Mutations in a nanobody designed against the copper chaperone CopZ

The target was the copper chaperone CopZ from Sphingobacteriaceae.

Target sequence: MVAVFKTNAEFRRDAMKIIQLLSGAYQGFTVSIDQEDEDRILRVEGDFFDVEDIINLLRYYGFNCVYFPCDW

Starting nanobody, numbered sequentially along the chain: QVQLVESGGGLVQPGGSLRLSCAASGSVTSRMVLGWYRQAPGEQRESVASMPGRGFPMYADSVKGRFTISRDNAKNTVALQMNSLKPEDTAVYYCHAYDPSGSSGINYWGQGTQVTVSS

Backbone model:
Amino acid sequence: MVAVFKTNAEFRRDAMKIIQLLSGAYQGFTVSIDQEDEDRILRVEGDFFDVEDIINLLRYYGFNCVYFPCDW
Amino acid sequence: QVQLVESGGGLVQPGGSLRLSCAASGSVTSRMVLGWYRQAPGEQRESVASMPGRGFPMYADSVKGRFTISRDNAKNTVALQMNSLKPEDTAVYYCHAYDPSGSSGINYWGQGTQVTVSS
């Protein structure tokens, strides 16, 4: 399962914290942020997960993100 | 459901150490945040330390370098080693669990344990 999120650009230096947070909570998942993108696209790939859980977990630590569904 | 039971509170002199422990039972997952909050009389409850799964531990600025959180996922325990204690660390300490599932997430609290640092 893969999900993509837009993260808040005002917290660009926090990308490493987000990666560490999600990698710790979602063991065995691939987590990356495109640091060259102004939207700081967060990509999460792994076993089944709920997108809202990731949003809630990030918000708990003061990070905002918007789920970017793939239209097909 | 999650239940949290704290232990290890007490009275200690300034500069002393205490270790708090919390046993979490029920449906505890690595996706949950486990940690510690504290509340002094007349103050709002504040985050002290948290640990999301096996992730990077996070601390309040006022305790960095003095407190260490650790989490044993096999035993579902979280501990707070408190060193170089100061009178301003006097508070009720609460074990806390945050489950990010559902529309807004779910908070679980222990009953609290008193820590008193007396000069």

All structures and binding outcomes described here were predicted by computer, not measured.

Trial 1 introduced R54S/Y98F into the starting nanobody and was predicted to strengthen binding. In CDR2, R54 had rested against target Q27 and made a backbone hydrogen bond with target G24, whereas the shorter serine hydrogen-bonded to Q27. In CDR3, F98 gave up the tyrosine's hydrogen bond to the target N56 backbone but packed against both N56 and Y60. Neither mutation could be credited alone, and the double mutant became the template.

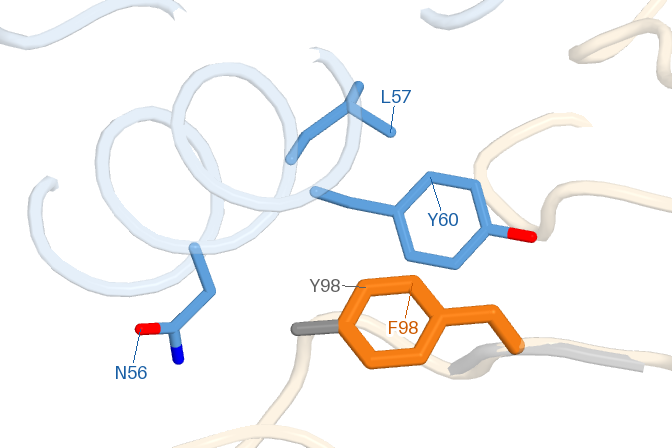
Y98F near target N56, L57 and Y60, with the old side chain in gray, the new one in orange and target residues in blue. Dashes in these pictures mark polar contacts in a single prediction; the text follows the consensus of the predictions, so the two can differ.

In trial 2, F98Y/S104G left predicted affinity essentially unchanged. The restored tyrosine lay against target Y60 without recovering its hydrogen bond, and CDR3 position 104 only grazed target N56 as either serine or glycine. The hydroxyl at position 98 therefore seemed to matter little here. The template was retained.

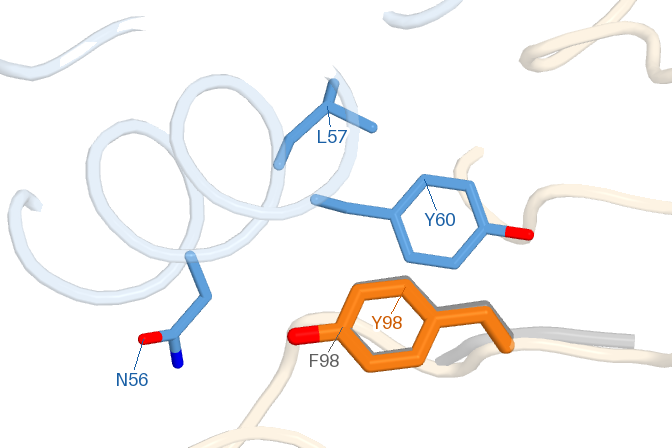
F98Y beside target N56, L57 and Y60.

P52V, the CDR2 mutation of trial 3, was expected to enhance affinity. Proline had contacted target L21 and Y61, while valine reached L21, A25 and L57. Its branched, nonpolar side chain probably fitted this cluster of aliphatic helix residues better than the proline ring did. The variant became the template.

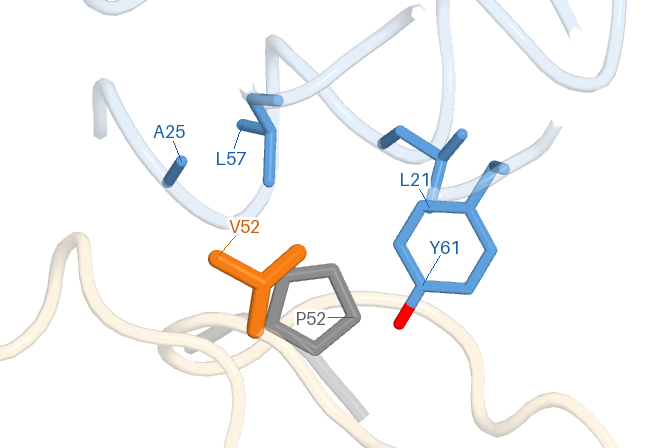
P52V among target L21, A25, L57 and Y61.

Trial 4 tested G55E in CDR2, with little effect on predicted binding. Glycine had only brushed target Q20 and G24, and glutamate found no stable partner. A backbone hydrogen bond between binder S54 and target G24 disappeared, apparently at little cost. The mutation was not kept.

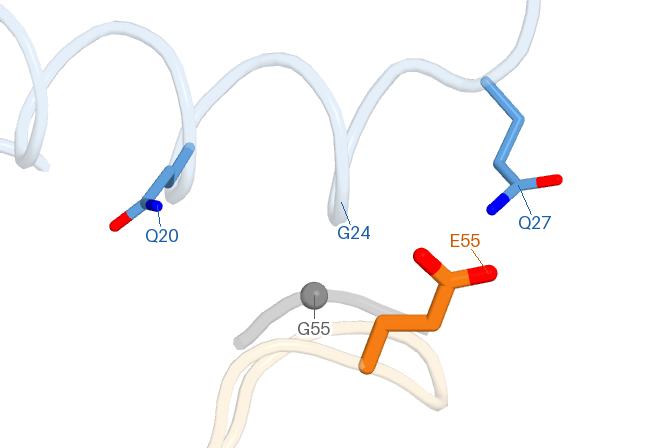
G55E near target Q20, G24 and Q27.

In trial 5, G53N was predicted to weaken binding greatly. This CDR2 glycine had sat at the edge of contact with target G24. Asparagine formed a hydrogen bond to the G24 backbone, but binder S54 lost its bonds to both G24 and Q27. The loop may have needed the small size or backbone freedom of glycine to lie against the end of the target helix. The template stood.

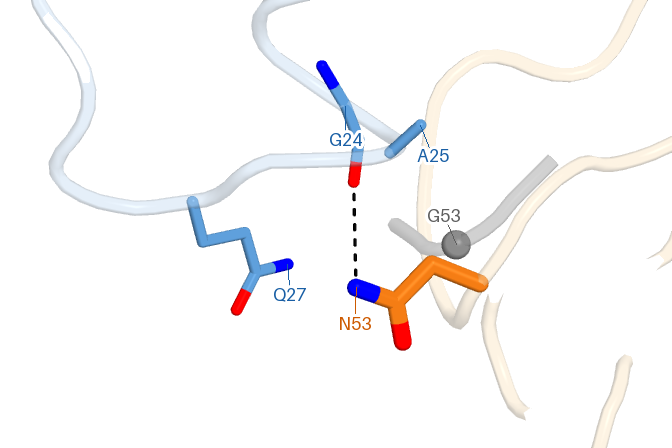
G53N beside target G24, A25 and Q27.

Trial 6 combined S30H/V52I/F98W/G102Y and was expected to reduce affinity sharply. In CDR1, H30 remained as marginal to target A25 as serine had been. I52 kept target A25 and L57 but lost L21, W98 added contact with L57, and CDR3 Y102 preserved the backbone hydrogen bond to target N56. Binder F56 gained packing on target L21 and Y61, but hydrogen bonds from binder Y37, S50 and S54 to target Y60, Y61 and G24, respectively, were lost. The added bulk may have shifted the binder, although no single cause was isolated. The variant was discarded.

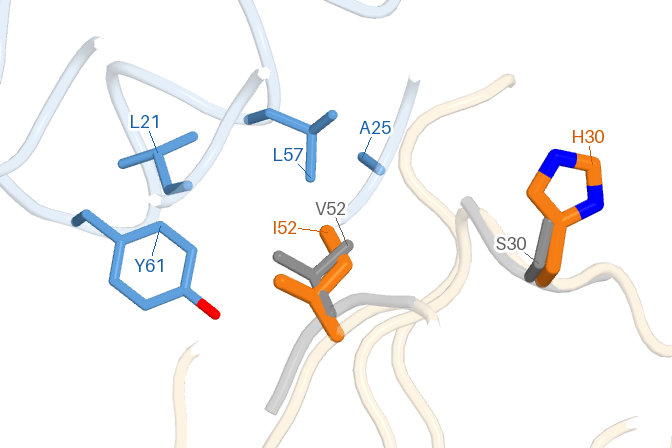
V52I and S30H with target L21, A25, L57 and Y61.

Predicted affinity was about the same after G105A in trial 7. The CDR3 alanine packed against target N56, which glycine had scarcely reached. Binder G102 gained a backbone hydrogen bond to target D53, while binder P100 lost its packing on that residue. These small changes may have offset one another, and the template was unchanged.

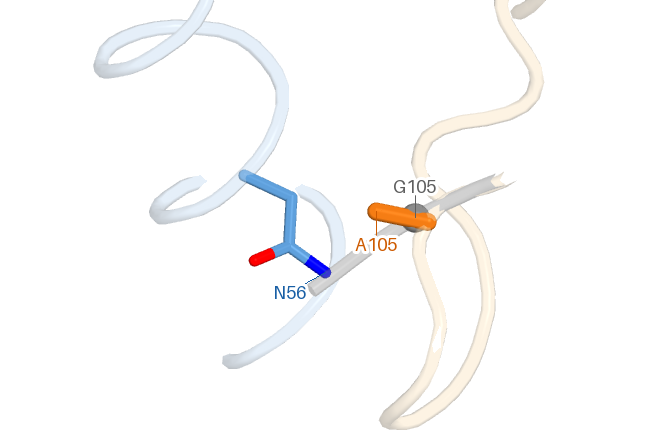
G105A next to target N56.

R31S/S50T/G53L/S103T, in trial 8, was predicted to weaken binding severely. No reliable complex was obtained, so the new contacts were unknown. In the template, CDR1 R31 lay against target Y26 and CDR2 S50 hydrogen-bonded to target Y61, while G53 and CDR3 S103 were peripheral. Replacing G53 was a plausible cause given trial 5, but the other mutations could also have contributed. None was kept.

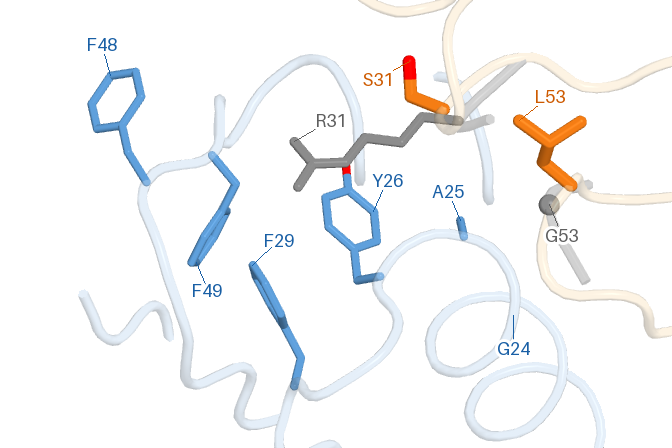
R31S and G53L laid onto the template's pose, with target G24, A25, Y26, F29, F48 and F49.

Trial 9 introduced G55Q/H96F/P100R/G102Y, which was expected to reduce affinity greatly. The complex could not be modelled with confidence. G55 had contributed little, but CDR3 H96 had both packed against and hydrogen-bonded to target Y60. P100 had rested on target D53, N56 and L57, and its backbone, like that of G102, had bonded to N56. Phenylalanine cannot supply histidine's hydrogen bond, and arginine lacks proline's compact rigidity, so several CDR3 contacts may have failed together. The template was retained.

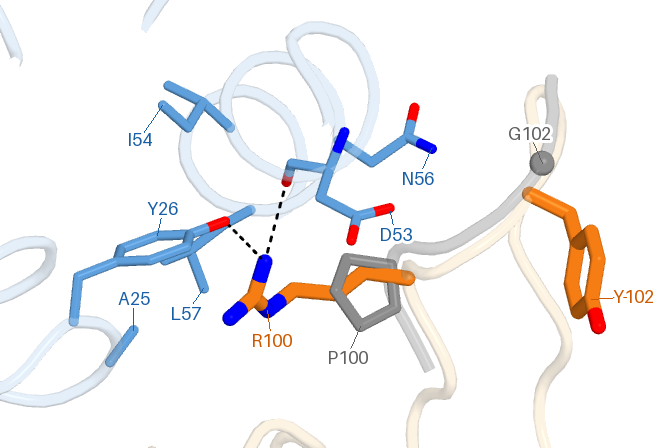
P100R and G102Y with target A25, Y26, D53, I54, N56 and L57.

In trial 10, V33P/S50I/P57A/M58D was predicted to strengthen binding. In CDR1, P33 kept valine's contacts with target Y60 and Y61 and added L57. In CDR2, I50 exchanged serine's hydrogen bond to Y61 for packing on Y60, and position 57 stayed clear of the target. D58 gave up methionine's packing on target L21 and Y61 and formed a salt bridge with target K17. Binder F56 gained contact with K17, L21 and Y61, while binder V52 lost target L57 and binder P100 lost its packing on target N56. Nonpolar cover for the tyrosines beside a complementary charge could explain the gain, though the mutations were not separated. All four entered the template.

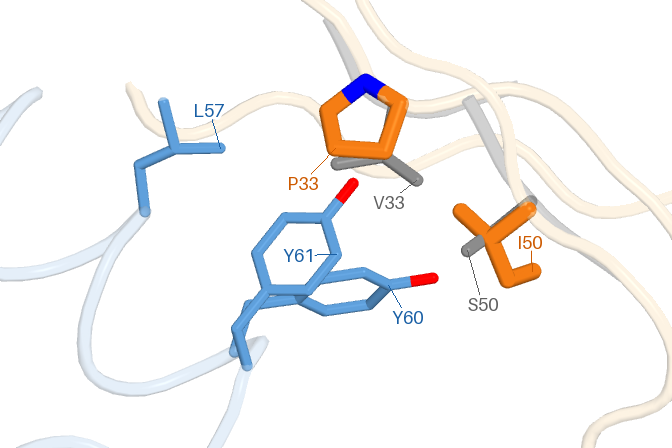
V33P and S50I against target L57, Y60 and Y61.

V52A, tested in trial 11, was expected to reduce affinity substantially. Valine had packed against target L21 and A25, and the alanine variant had no dependable binding orientation. Removing two methyl groups probably left this hydrophobic patch underfilled, consistent with the predicted benefit of valine in trial 3. V52 was kept.

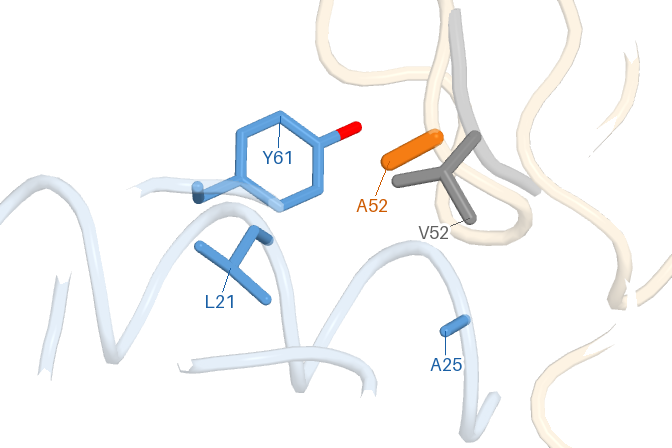
V52A laid onto the template's pose, with target L21, A25 and Y61.

Trial 12 paired F98Y/G105P and was predicted to weaken binding markedly. Y98 hydrogen-bonded to the target N56 backbone and still lay on Y60, and P105 packed against N56. Binder V52 gained target Y61 as binder P33 lost it, and binder P100 traded packing on target D53 for N56. These exchanges did not explain so large a drop. Because Y98 had been tolerated in trial 2, a proline constraint on CDR3 was the likelier cause. The template stood.

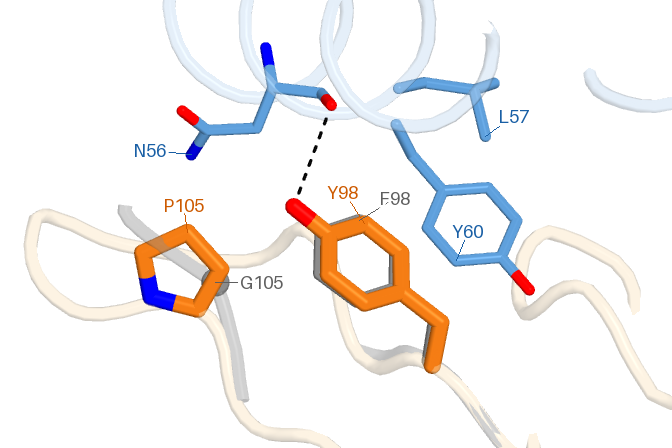
F98Y and G105P near target N56, L57 and Y60.

In trial 13, S54A/N107K made no appreciable difference to predicted affinity. By this stage binder S54 only skimmed target G24 and Q27, and alanine did likewise. CDR3 position 107 stayed at the fringe of target Y60 as either asparagine or lysine. Both sites appeared too peripheral for these changes to matter, and neither mutation was adopted.

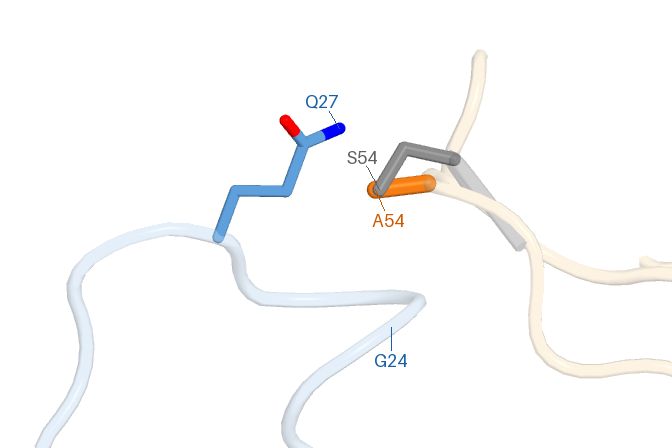
S54A beside target G24 and Q27.

F56I/G102I/S103G/S104L, in trial 14, was expected to reduce affinity steeply. No trustworthy complex emerged. Binder F56 had spanned target K17, Q20, L21 and Y61, a surface that isoleucine might cover less well. Branching at position 102 might also have disturbed its backbone bond to target N56, which S103 and S104 had hardly contacted. The effects could not be separated, and the variant was dropped.

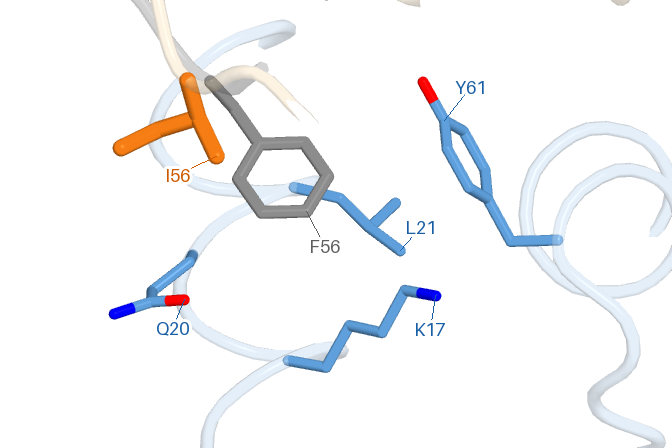
F56I laid onto the template's pose, with target K17, Q20, L21 and Y61.

Trial 15 tested F56Y/G105P, which was predicted to weaken binding greatly. Its placement on the target was also uncertain. Tyrosine would add a polar hydroxyl where binder F56 had packed against target L21 and Y61. However, G105P, at the edge of target N56, had also been present in trial 12, so the loss could not be assigned to F56Y. The template was unchanged.

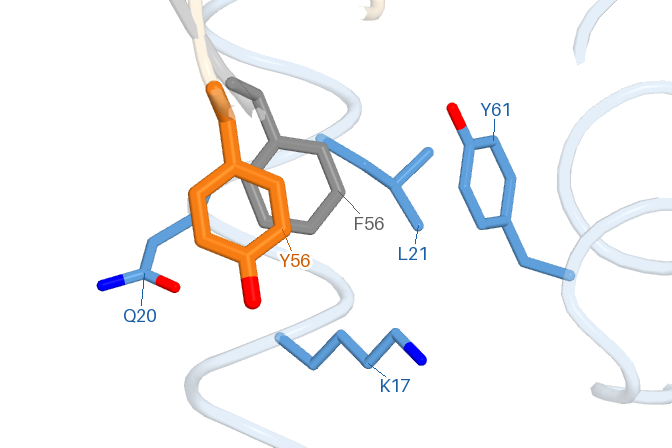
F56Y laid onto the template's pose, with target K17, Q20, L21 and Y61.

In trial 16, D58G was expected to cause a large reduction in affinity. The salt bridge to target K17 vanished, and the binder adopted a different orientation in which G58 only grazed target F48. This suggested that the charge pair helped hold the binder in place, although glycine may also have loosened the backbone. D58 was retained.

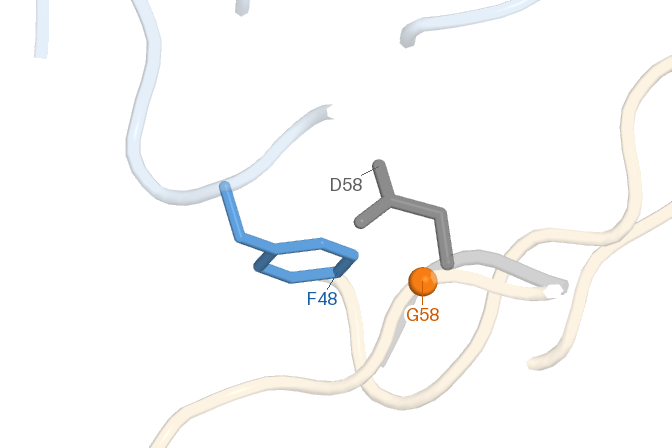
D58G near target F48, with the old binder laid onto the new pose.

The best design was the template from trial 10, carrying V33P/S50I/P52V/R54S/P57A/M58D/Y98F. It was predicted to bind far more strongly than the starting nanobody, with moderate confidence in the modelled interface.

Final sequence: QVQLVESGGGLVQPGGSLRLSCAASGSVTSRMPLGWYRQAPGEQRESVAIMVGSGFADYADSVKGRFTISRDNAKNTVALQMNSLKPEDTAVYYCHAFDPSGSSGINYWGQGTQVTVSS

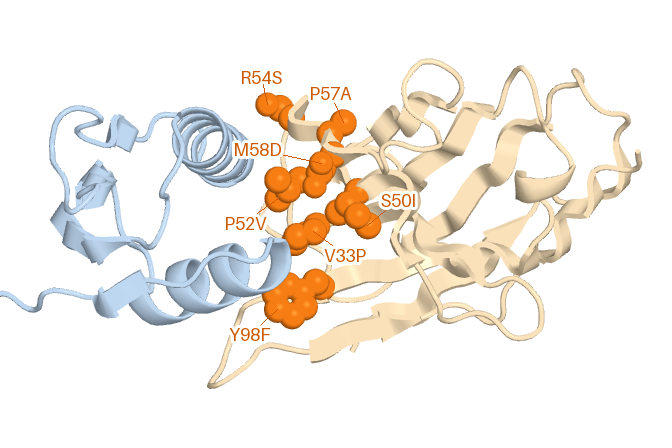
The final complex, with the target in pale blue, the binder in pale orange and side chains that differ from the start as orange spheres.

Overall, the predictions favored nonpolar cover for target L21, A25, L57, Y60 and Y61, flanked by polar contacts. Single mutations gave the clearest support to a medium-sized, branched valine at binder position 52, a glycine at 53, and an aspartate at 58 opposite target K17. The favored design also placed the hydrophobic P33, I50, F56 and F98 around the target tyrosines, with R31 against target Y26, H96 hydrogen-bonded to target Y60, and the backbones of P100 and G102 bonded to target N56. Binder positions 54, 55, 104 and 107 tolerated some substitutions without predicted gain. The predictions argued against shrinking V52, enlarging G53 or removing the D58 side chain and, less certainly because they came only in combinations, against proline at 105 or bulky residues at 100 and 102.